The starting design is an 85-residue minibinder that lays two of its helices against the target, a DsrE family protein from Geovibrionaceae. All structures and binding effects described here are computed predictions, not measurements.

Target sequence: MTDQTIVVHLSSDDPYKAGKAIRFAKRSLDHAEQSVIYLSAQGVKVVQRSSGGFTIPGTETNSLDAIREFLKDGGQIYAGKDCLKIFQIQPTDIIAGCEQADPAITFKYLMAENTKMISW

Starting design: NDLDALLESKDSRIAGAAHMFVPLAQLYKADKEKNGGLSEEATRGLKEEYRYYAAFFKKAGKAEAFDRLLASEGLSSLIDYVLSQ

The predicted pose of the binder on its target:
Amino acid sequence: MTDQTIVVHLSSDDPYKAGKAIRFAKRSLDHAEQSVIYLSAQGVKVVQRSSGGFTIPGTETNSLDAIREFLKDGGQIYAGKDCLKIFQIQPTDIIAGCEQADPAITFKYLMAENTKMISW
Amino acid sequence: NDLDALLESKDSRIAGAAHMFVPLAQLYKADKEKNGGLSEEATRGLKEEYRYYAAFFKKAGKAEAFDRLLASEGLSSLIDYVLSQ
């Protein structure tokens, strides 16, 4: 039994990077105690509802639908609060269920011995 | 040996922290250039973020490596600026 937390960090809104990050995070739900997507920089745009999302490369799946499914299946998503402010993304324009993060939340994961991180 | 496996686990969080801070700081740098400066709120925000990451790397024995990374990414002057505020 693994109590591992997998943190998938995404700092880009490039469909290839973001699509791979989302798919990896979804698969991690089957193999870890927690799967977390942490969005920073341009990555916060990926959860912006008004964007309409993108077709995940190599699939016919819309990115926002995949994100909603990830959350429904028990995944967690944090978007960097300061990054959202820089891009002027209102809290009401973020996918329901996504949380805003500050550095205290980030370092709760980074200081935990059972955290594995991968960045896109 | 067995200790190497433990160091690899630490490396994912160390590498992860660098991958998280650098794009964030670059976003602030671009915002500063676009607007001709940083707001007081943005300055406080980056200063707080930097403080957390610097403390993390120092505790991990990577403070000098973090400083070199910031220099190589062209971020040292931005950090000096927000720390002076």

Helix 1 of the binder reaches across the site. At one end, R13 hydrogen-bonds to the target's backbone at L110 and A112. In the middle, M20 lies against the target's H9, Y38, T106 and M117. Farther along, L27 sits among the target's A41, C83, I86 and F87, and Y28 hydrogen-bonds to its D82.

Helix 2 brings Y52, Y53 and F56 to the largely hydrophobic target helix running from P103 to M111. The binder's E41 forms a salt bridge with target K85, while its E49 lies near the like charge of target D82.

Each trial makes one mutation in the reference, the best design so far.

## Trial 1: Y53F

Y53F, in helix 2, leaves predicted binding about the same. The tyrosine rests against target F107; without its hydroxyl, the ring meets target T106 and L110 instead. This looks like an even trade of nonpolar contacts, and the reference keeps Y53.

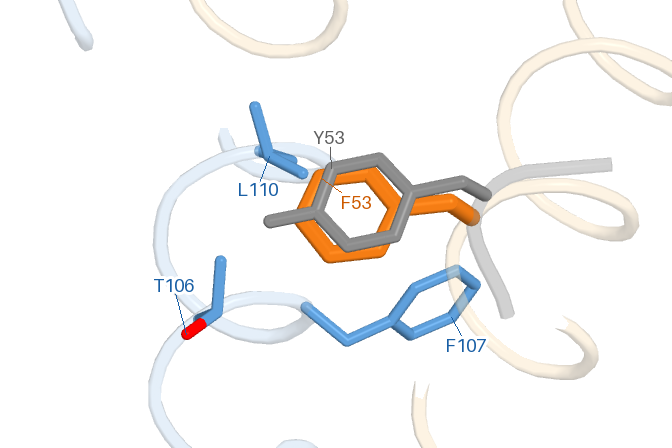
Y53F beside target T106, F107 and L110, with the old side chain in gray, the new one in orange and target residues in blue. Throughout, dashed lines are the polar contacts of just the one model drawn; the description keeps to bonds found in a majority of the models.

## Trial 2: E48P

E48P brings a large predicted loss. The glutamate in helix 2 leans on target P103, but proline makes no lasting contact. Binder Y28 also stops packing against target D82, and binder Y52 leaves target A104. Proline lacks the amide hydrogen needed for helical hydrogen bonding, so it probably distorts the helix.

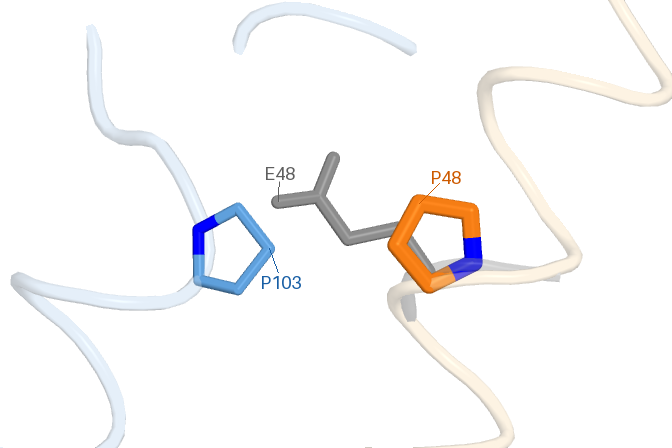
E48P with target P103.

## Trial 3: L27F

L27F is predicted to weaken binding sharply. The ring meets the same target residues as leucine: A41, C83, I86 and F87. Other contacts shift, with binder P23 leaving target S11 and binder R13 packing against target M117 in place of L110. Phenylalanine may be too bulky here, fitting only by nudging helix 1.

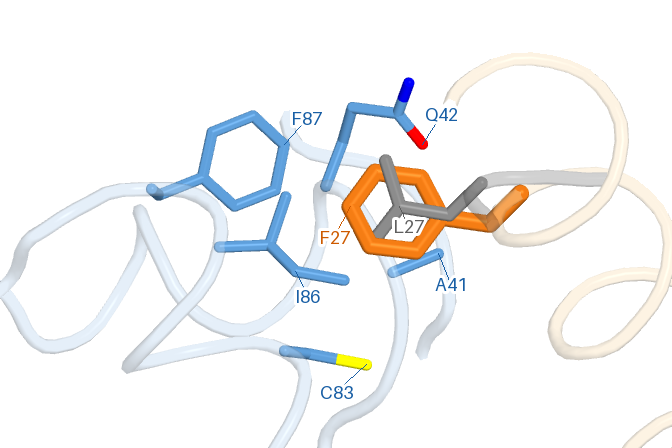
L27F among target A41, Q42, C83, I86 and F87.

## Trial 4: E48N

With E48N, the design ranks higher and becomes the reference. Asparagine only grazes target P103, which glutamate contacts more fully, so added packing does not explain the gain. Removing a negative charge may help, since the neighboring binder E49 already sits near the target's acidic D82.

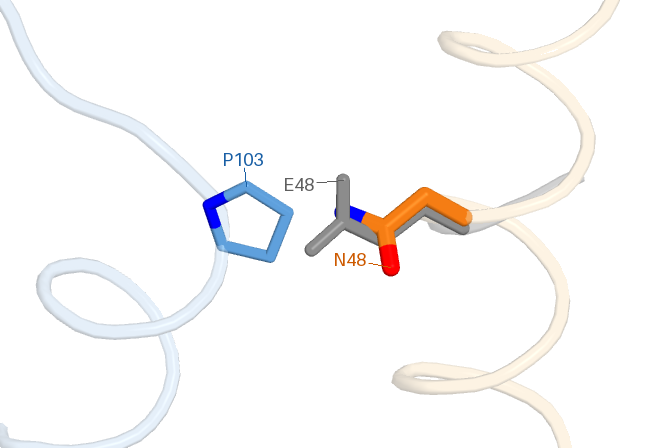
E48N with target P103.

## Trial 5: L27S

L27S gives a predicted loss. Where leucine fills the target's hydrophobic patch, serine merely brushes A41, Q42, I86 and F87 and does not reach C83. Binder R13 also loses its hydrogen bond to target L110 and its contact with T115. A small polar side chain seems to leave too much of the patch uncovered.

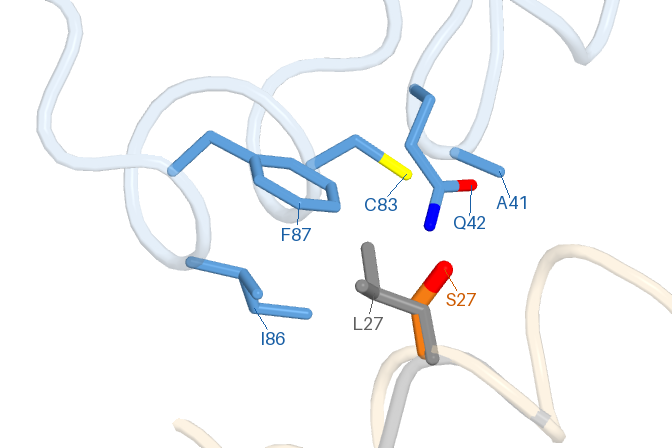
L27S among target A41, Q42, C83, I86 and F87.

## Trial 6: N48Y

N48Y ranks lower than the reference. Tyrosine restores the packing against target P103 that asparagine largely gives up, so the contacts do not account for the loss. Like glutamate, it suggests that covering P103 from this position is no advantage in itself. N48 stays.

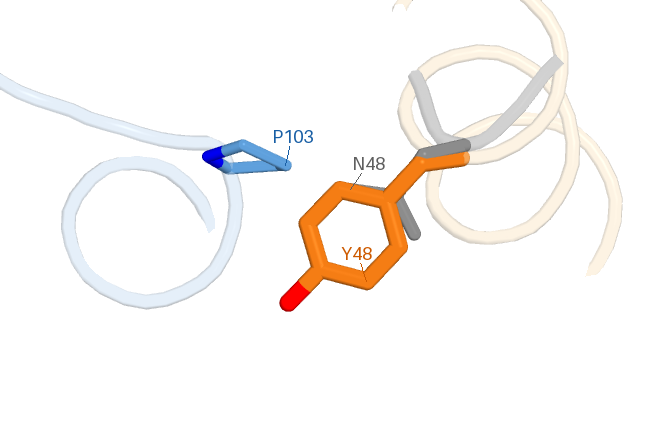
N48Y with target P103.

## Trial 7: A17L

A17L, in helix 1, is predicted to weaken binding greatly. Alanine sits against target L110, and leucine extends to F107 as well. Binder R13 gains a hydrogen bond to the backbone of target M111, but contacts are lost between binder and target at R13 and A112, M20 and T106, and F56 and L110. The larger side chain probably acts as a wedge.

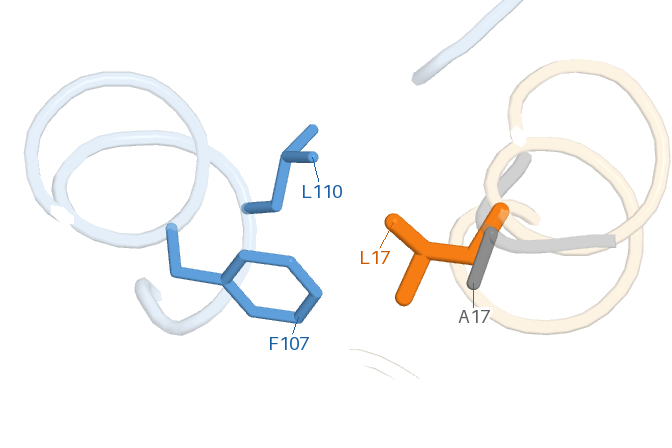
A17L against target F107 and L110.

## Trial 8: D31Q

D31Q makes no clear difference to predicted binding. Aspartate and glutamine both lie against target I86 from helix 1, though binder Y28 no longer packs against target D82. The negative charge appears dispensable, but the reference keeps D31.

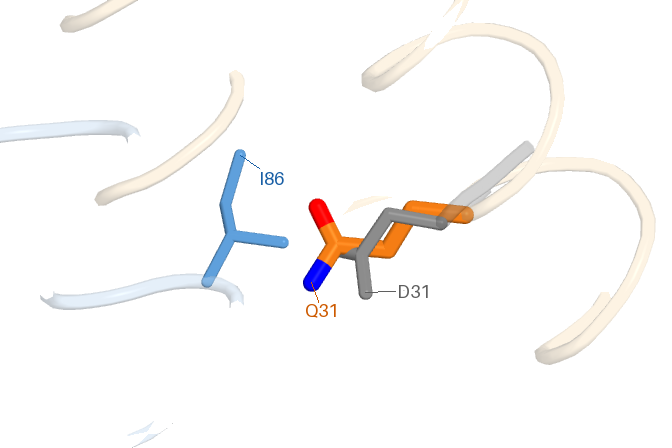
D31Q beside target I86.

## Trial 9: M20R

For M20R the predicted loss is large. The binder can no longer be placed reliably on the target, so the arginine's contacts are unknown. Methionine is flexible and nonpolar, well suited to the target's H9, Y38, T106 and M117. Burying a charge there, with no acidic partner among them, is likely to be costly.

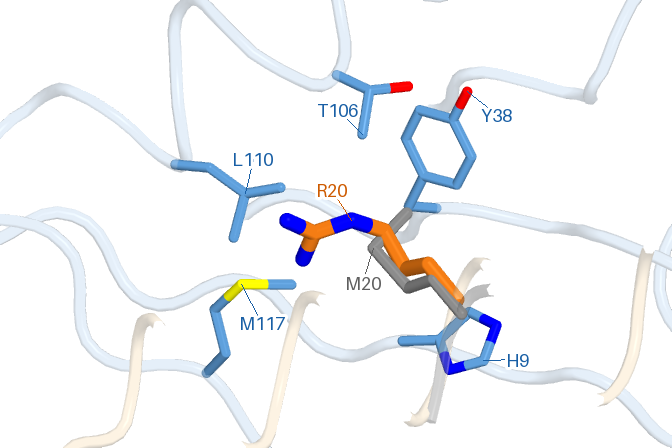
M20R laid onto the earlier design's pose, with target H9, Y38, T106, L110 and M117.

## Trial 10: A17R

A17R ranks far lower. Alanine's close fit against target L110 gives way to a complex too uncertain to interpret. Since leucine also fares badly here, size is the likely common problem, and arginine adds a charge beside a hydrophobic surface.

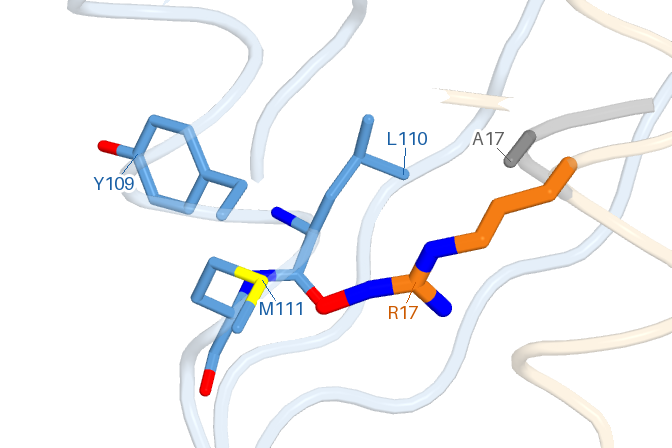
A17R near target Y109, L110 and M111.

## Trial 11: P23F

P23F is predicted to weaken binding severely. The compact proline in helix 1 lies against S11 in a target loop, whereas the phenylalanine variant has no dependable binding position. Presumably the helix passes too close to the target here to admit an aromatic ring.

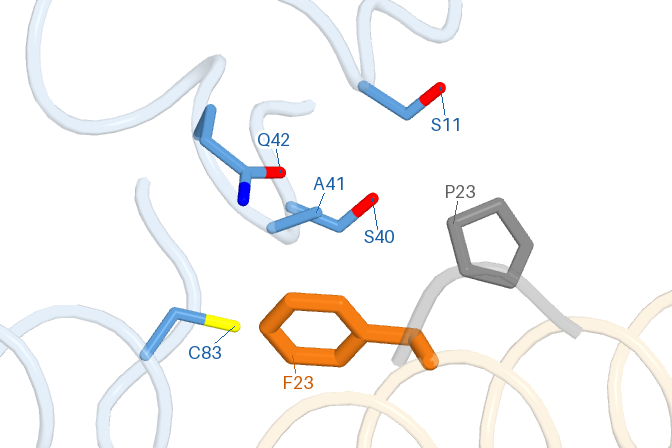
P23F near target S11, S40, A41, Q42 and C83.

## Trial 12: D31A

With D31A, the ranking is essentially unchanged. Alanine gives up aspartate's contact with target I86 and finds no replacement. Taken with the glutamine result, this suggests that position 31 contributes little. The mutation is not carried forward.

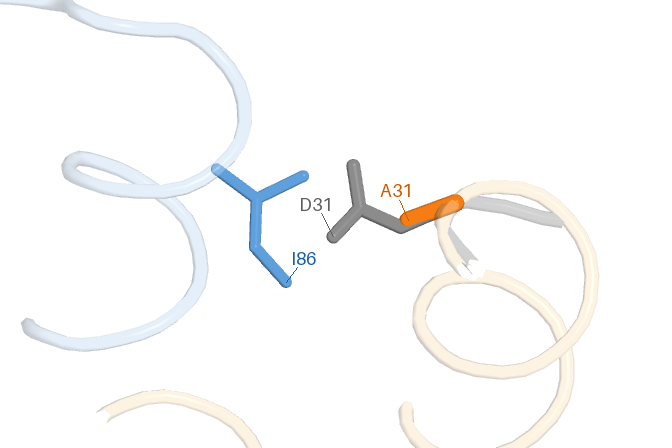
D31A beside target I86.

## Trial 13: G16K

G16K produces a large predicted loss. Glycine, in helix 1, just skims M117 and S119 on a target strand. Lysine lies against M117 and hydrogen-bonds to its backbone, but binder S12, which makes those same interactions in the reference, loses them. Binder R13 also loses its hydrogen bond to target A112. The long side chain apparently displaces its neighbors, costing more than it adds.

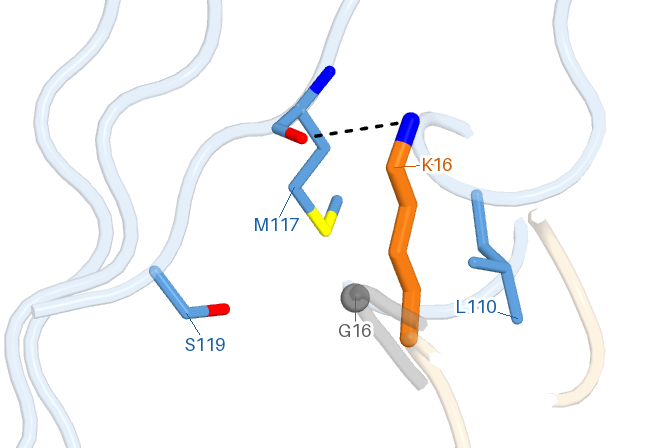
G16K with target L110, M117 and S119.

## Trial 14: L27K

L27K ranks far below the reference. Its placement on the target is too uncertain to give new contacts. Leucine is surrounded by the target's A41, C83, I86 and F87, none of which can offset a positive charge, so lysine is probably a poor chemical match.

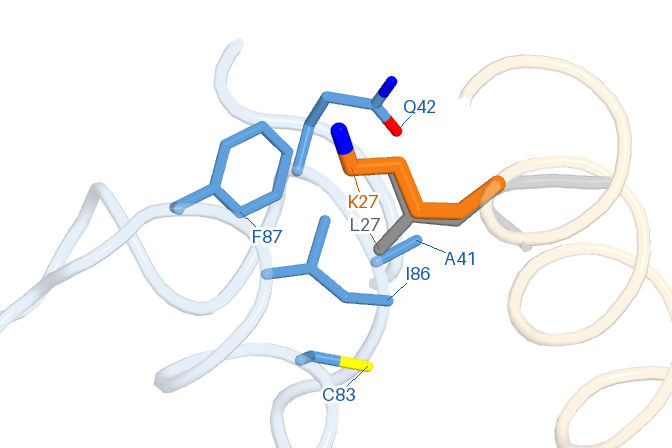
L27K laid onto the earlier design's pose, with target A41, Q42, C83, I86 and F87.

## Trial 15: R13N

R13N is predicted to weaken binding. Arginine hydrogen-bonds to the target's backbone at L110 and A112 and also touches T115; asparagine keeps only the interactions with L110. Binder S12 lets go of target M117, and binder F56 of L110. Arginine's reach and multiple hydrogen-bond donors seem to secure this end of the interface.

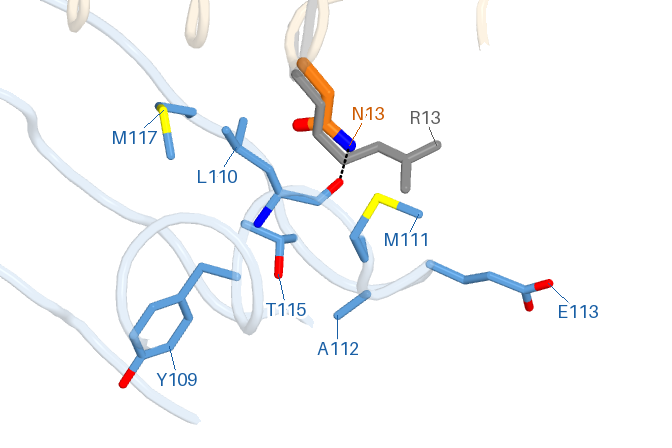
R13N with target Y109, L110, M111, A112, E113, T115 and M117.

## Trial 16: F56Q

A large predicted loss follows F56Q. The phenylalanine in helix 2 covers target F107, L110 and M111, and with glutamine no trustworthy arrangement of the complex emerges. A polar amide is probably a poor substitute for a broad ring on so hydrophobic a surface.

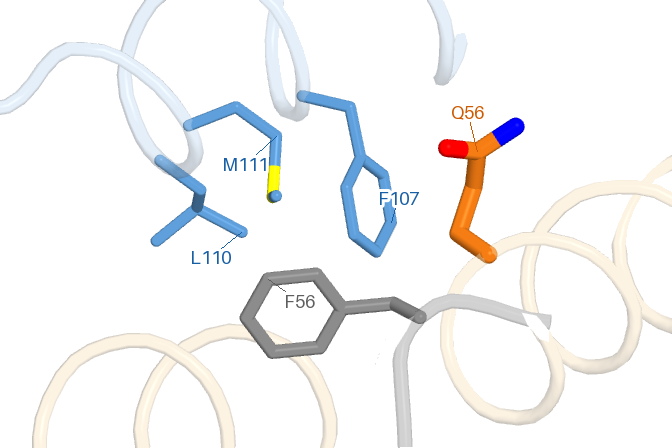
F56Q facing target F107, L110 and M111.

## Trial 17: L27V

L27V ranks about level with the reference. Valine keeps target A41, I86 and F87 but falls short of C83. Binder R13 loses the same interactions with target L110 and T115 as in L27S, so those alone are unlikely to explain serine's result. A medium-sized aliphatic side chain seems to be what matters. The reference retains L27.

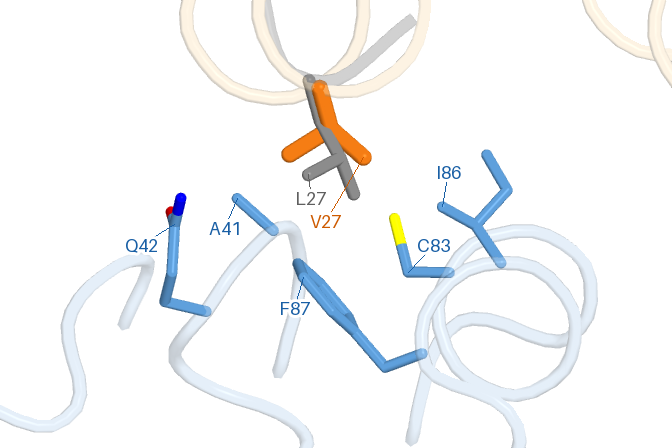
L27V among target A41, Q42, C83, I86 and F87.

## Trial 18: A17G

A17G has no appreciable predicted effect. Removing the methyl group leaves only a faint contact with target L110. Set beside leucine and arginine, this suggests that staying small matters more here than the contact itself. A17 is kept.

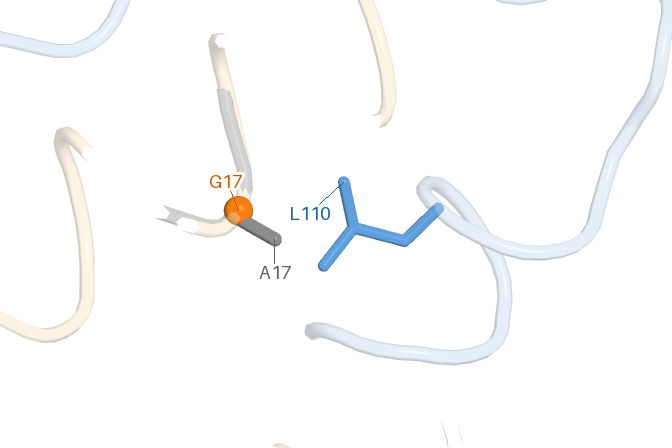
A17G beside target L110.

## Trial 19: P23A

P23A is predicted to strengthen binding and becomes the reference. Proline's contact with target S11 is replaced by light touches on H9, S11, S40 and A41. Alanine restores a backbone amide hydrogen and favors a helix while remaining small, unlike phenylalanine. The gain may therefore come from a better-formed helix 1 more than from direct contact.

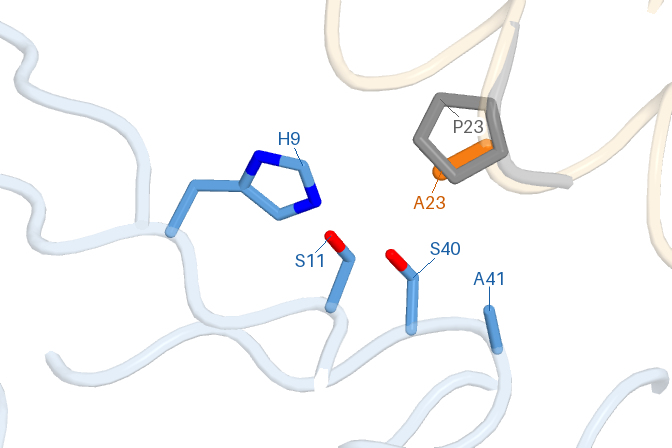
P23A with target H9, S11, S40 and A41.

## The resulting design

The best design carries E48N and P23A. It ranks far higher than the start, and its interface is predicted with confidence.

Final design: NDLDALLESKDSRIAGAAHMFVALAQLYKADKEKNGGLSEEATRGLKNEYRYYAAFFKKAGKAEAFDRLLASEGLSSLIDYVLSQ

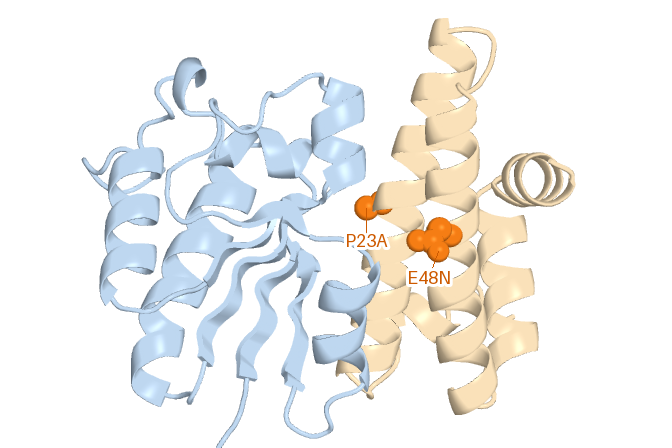
The whole final complex, with the target in pale blue, the binder in pale orange and the side chains that differ from the start as orange spheres.

## What the target wants

The predictions favor a binder that covers the target's hydrophobic patches with well-sized nonpolar side chains. That means methionine at binder position 20 against target H9, Y38, T106 and M117, leucine or valine at 27 against target A41, I86 and F87, and phenylalanine at 56 against target F107, L110 and M111. Position 53 accepts tyrosine or phenylalanine, while 31 tolerates aspartate, glutamine or alanine.

Arginine is favored at binder position 13, where it hydrogen-bonds to the target's backbone beside the bond from binder S12 to target M117. Binder Y28, E41 and Y52 also keep contacts with target D82, K85 and F107, respectively, though neither they nor S12 are tested by mutation.

Where helix 1 runs close to the target, the predictions favor small residues: glycine at 16, alanine or glycine at 17, and alanine at 23. At 48, asparagine is preferred despite making little contact. They disfavor bulk at 16, 17 and 23, a positive charge at 20 or 27, an aromatic ring or serine at 27, glutamine at 56, and proline at the helical positions 23 and 48. An added contact is no guarantee of a predicted gain, particularly when the side chain making it disturbs its neighbors.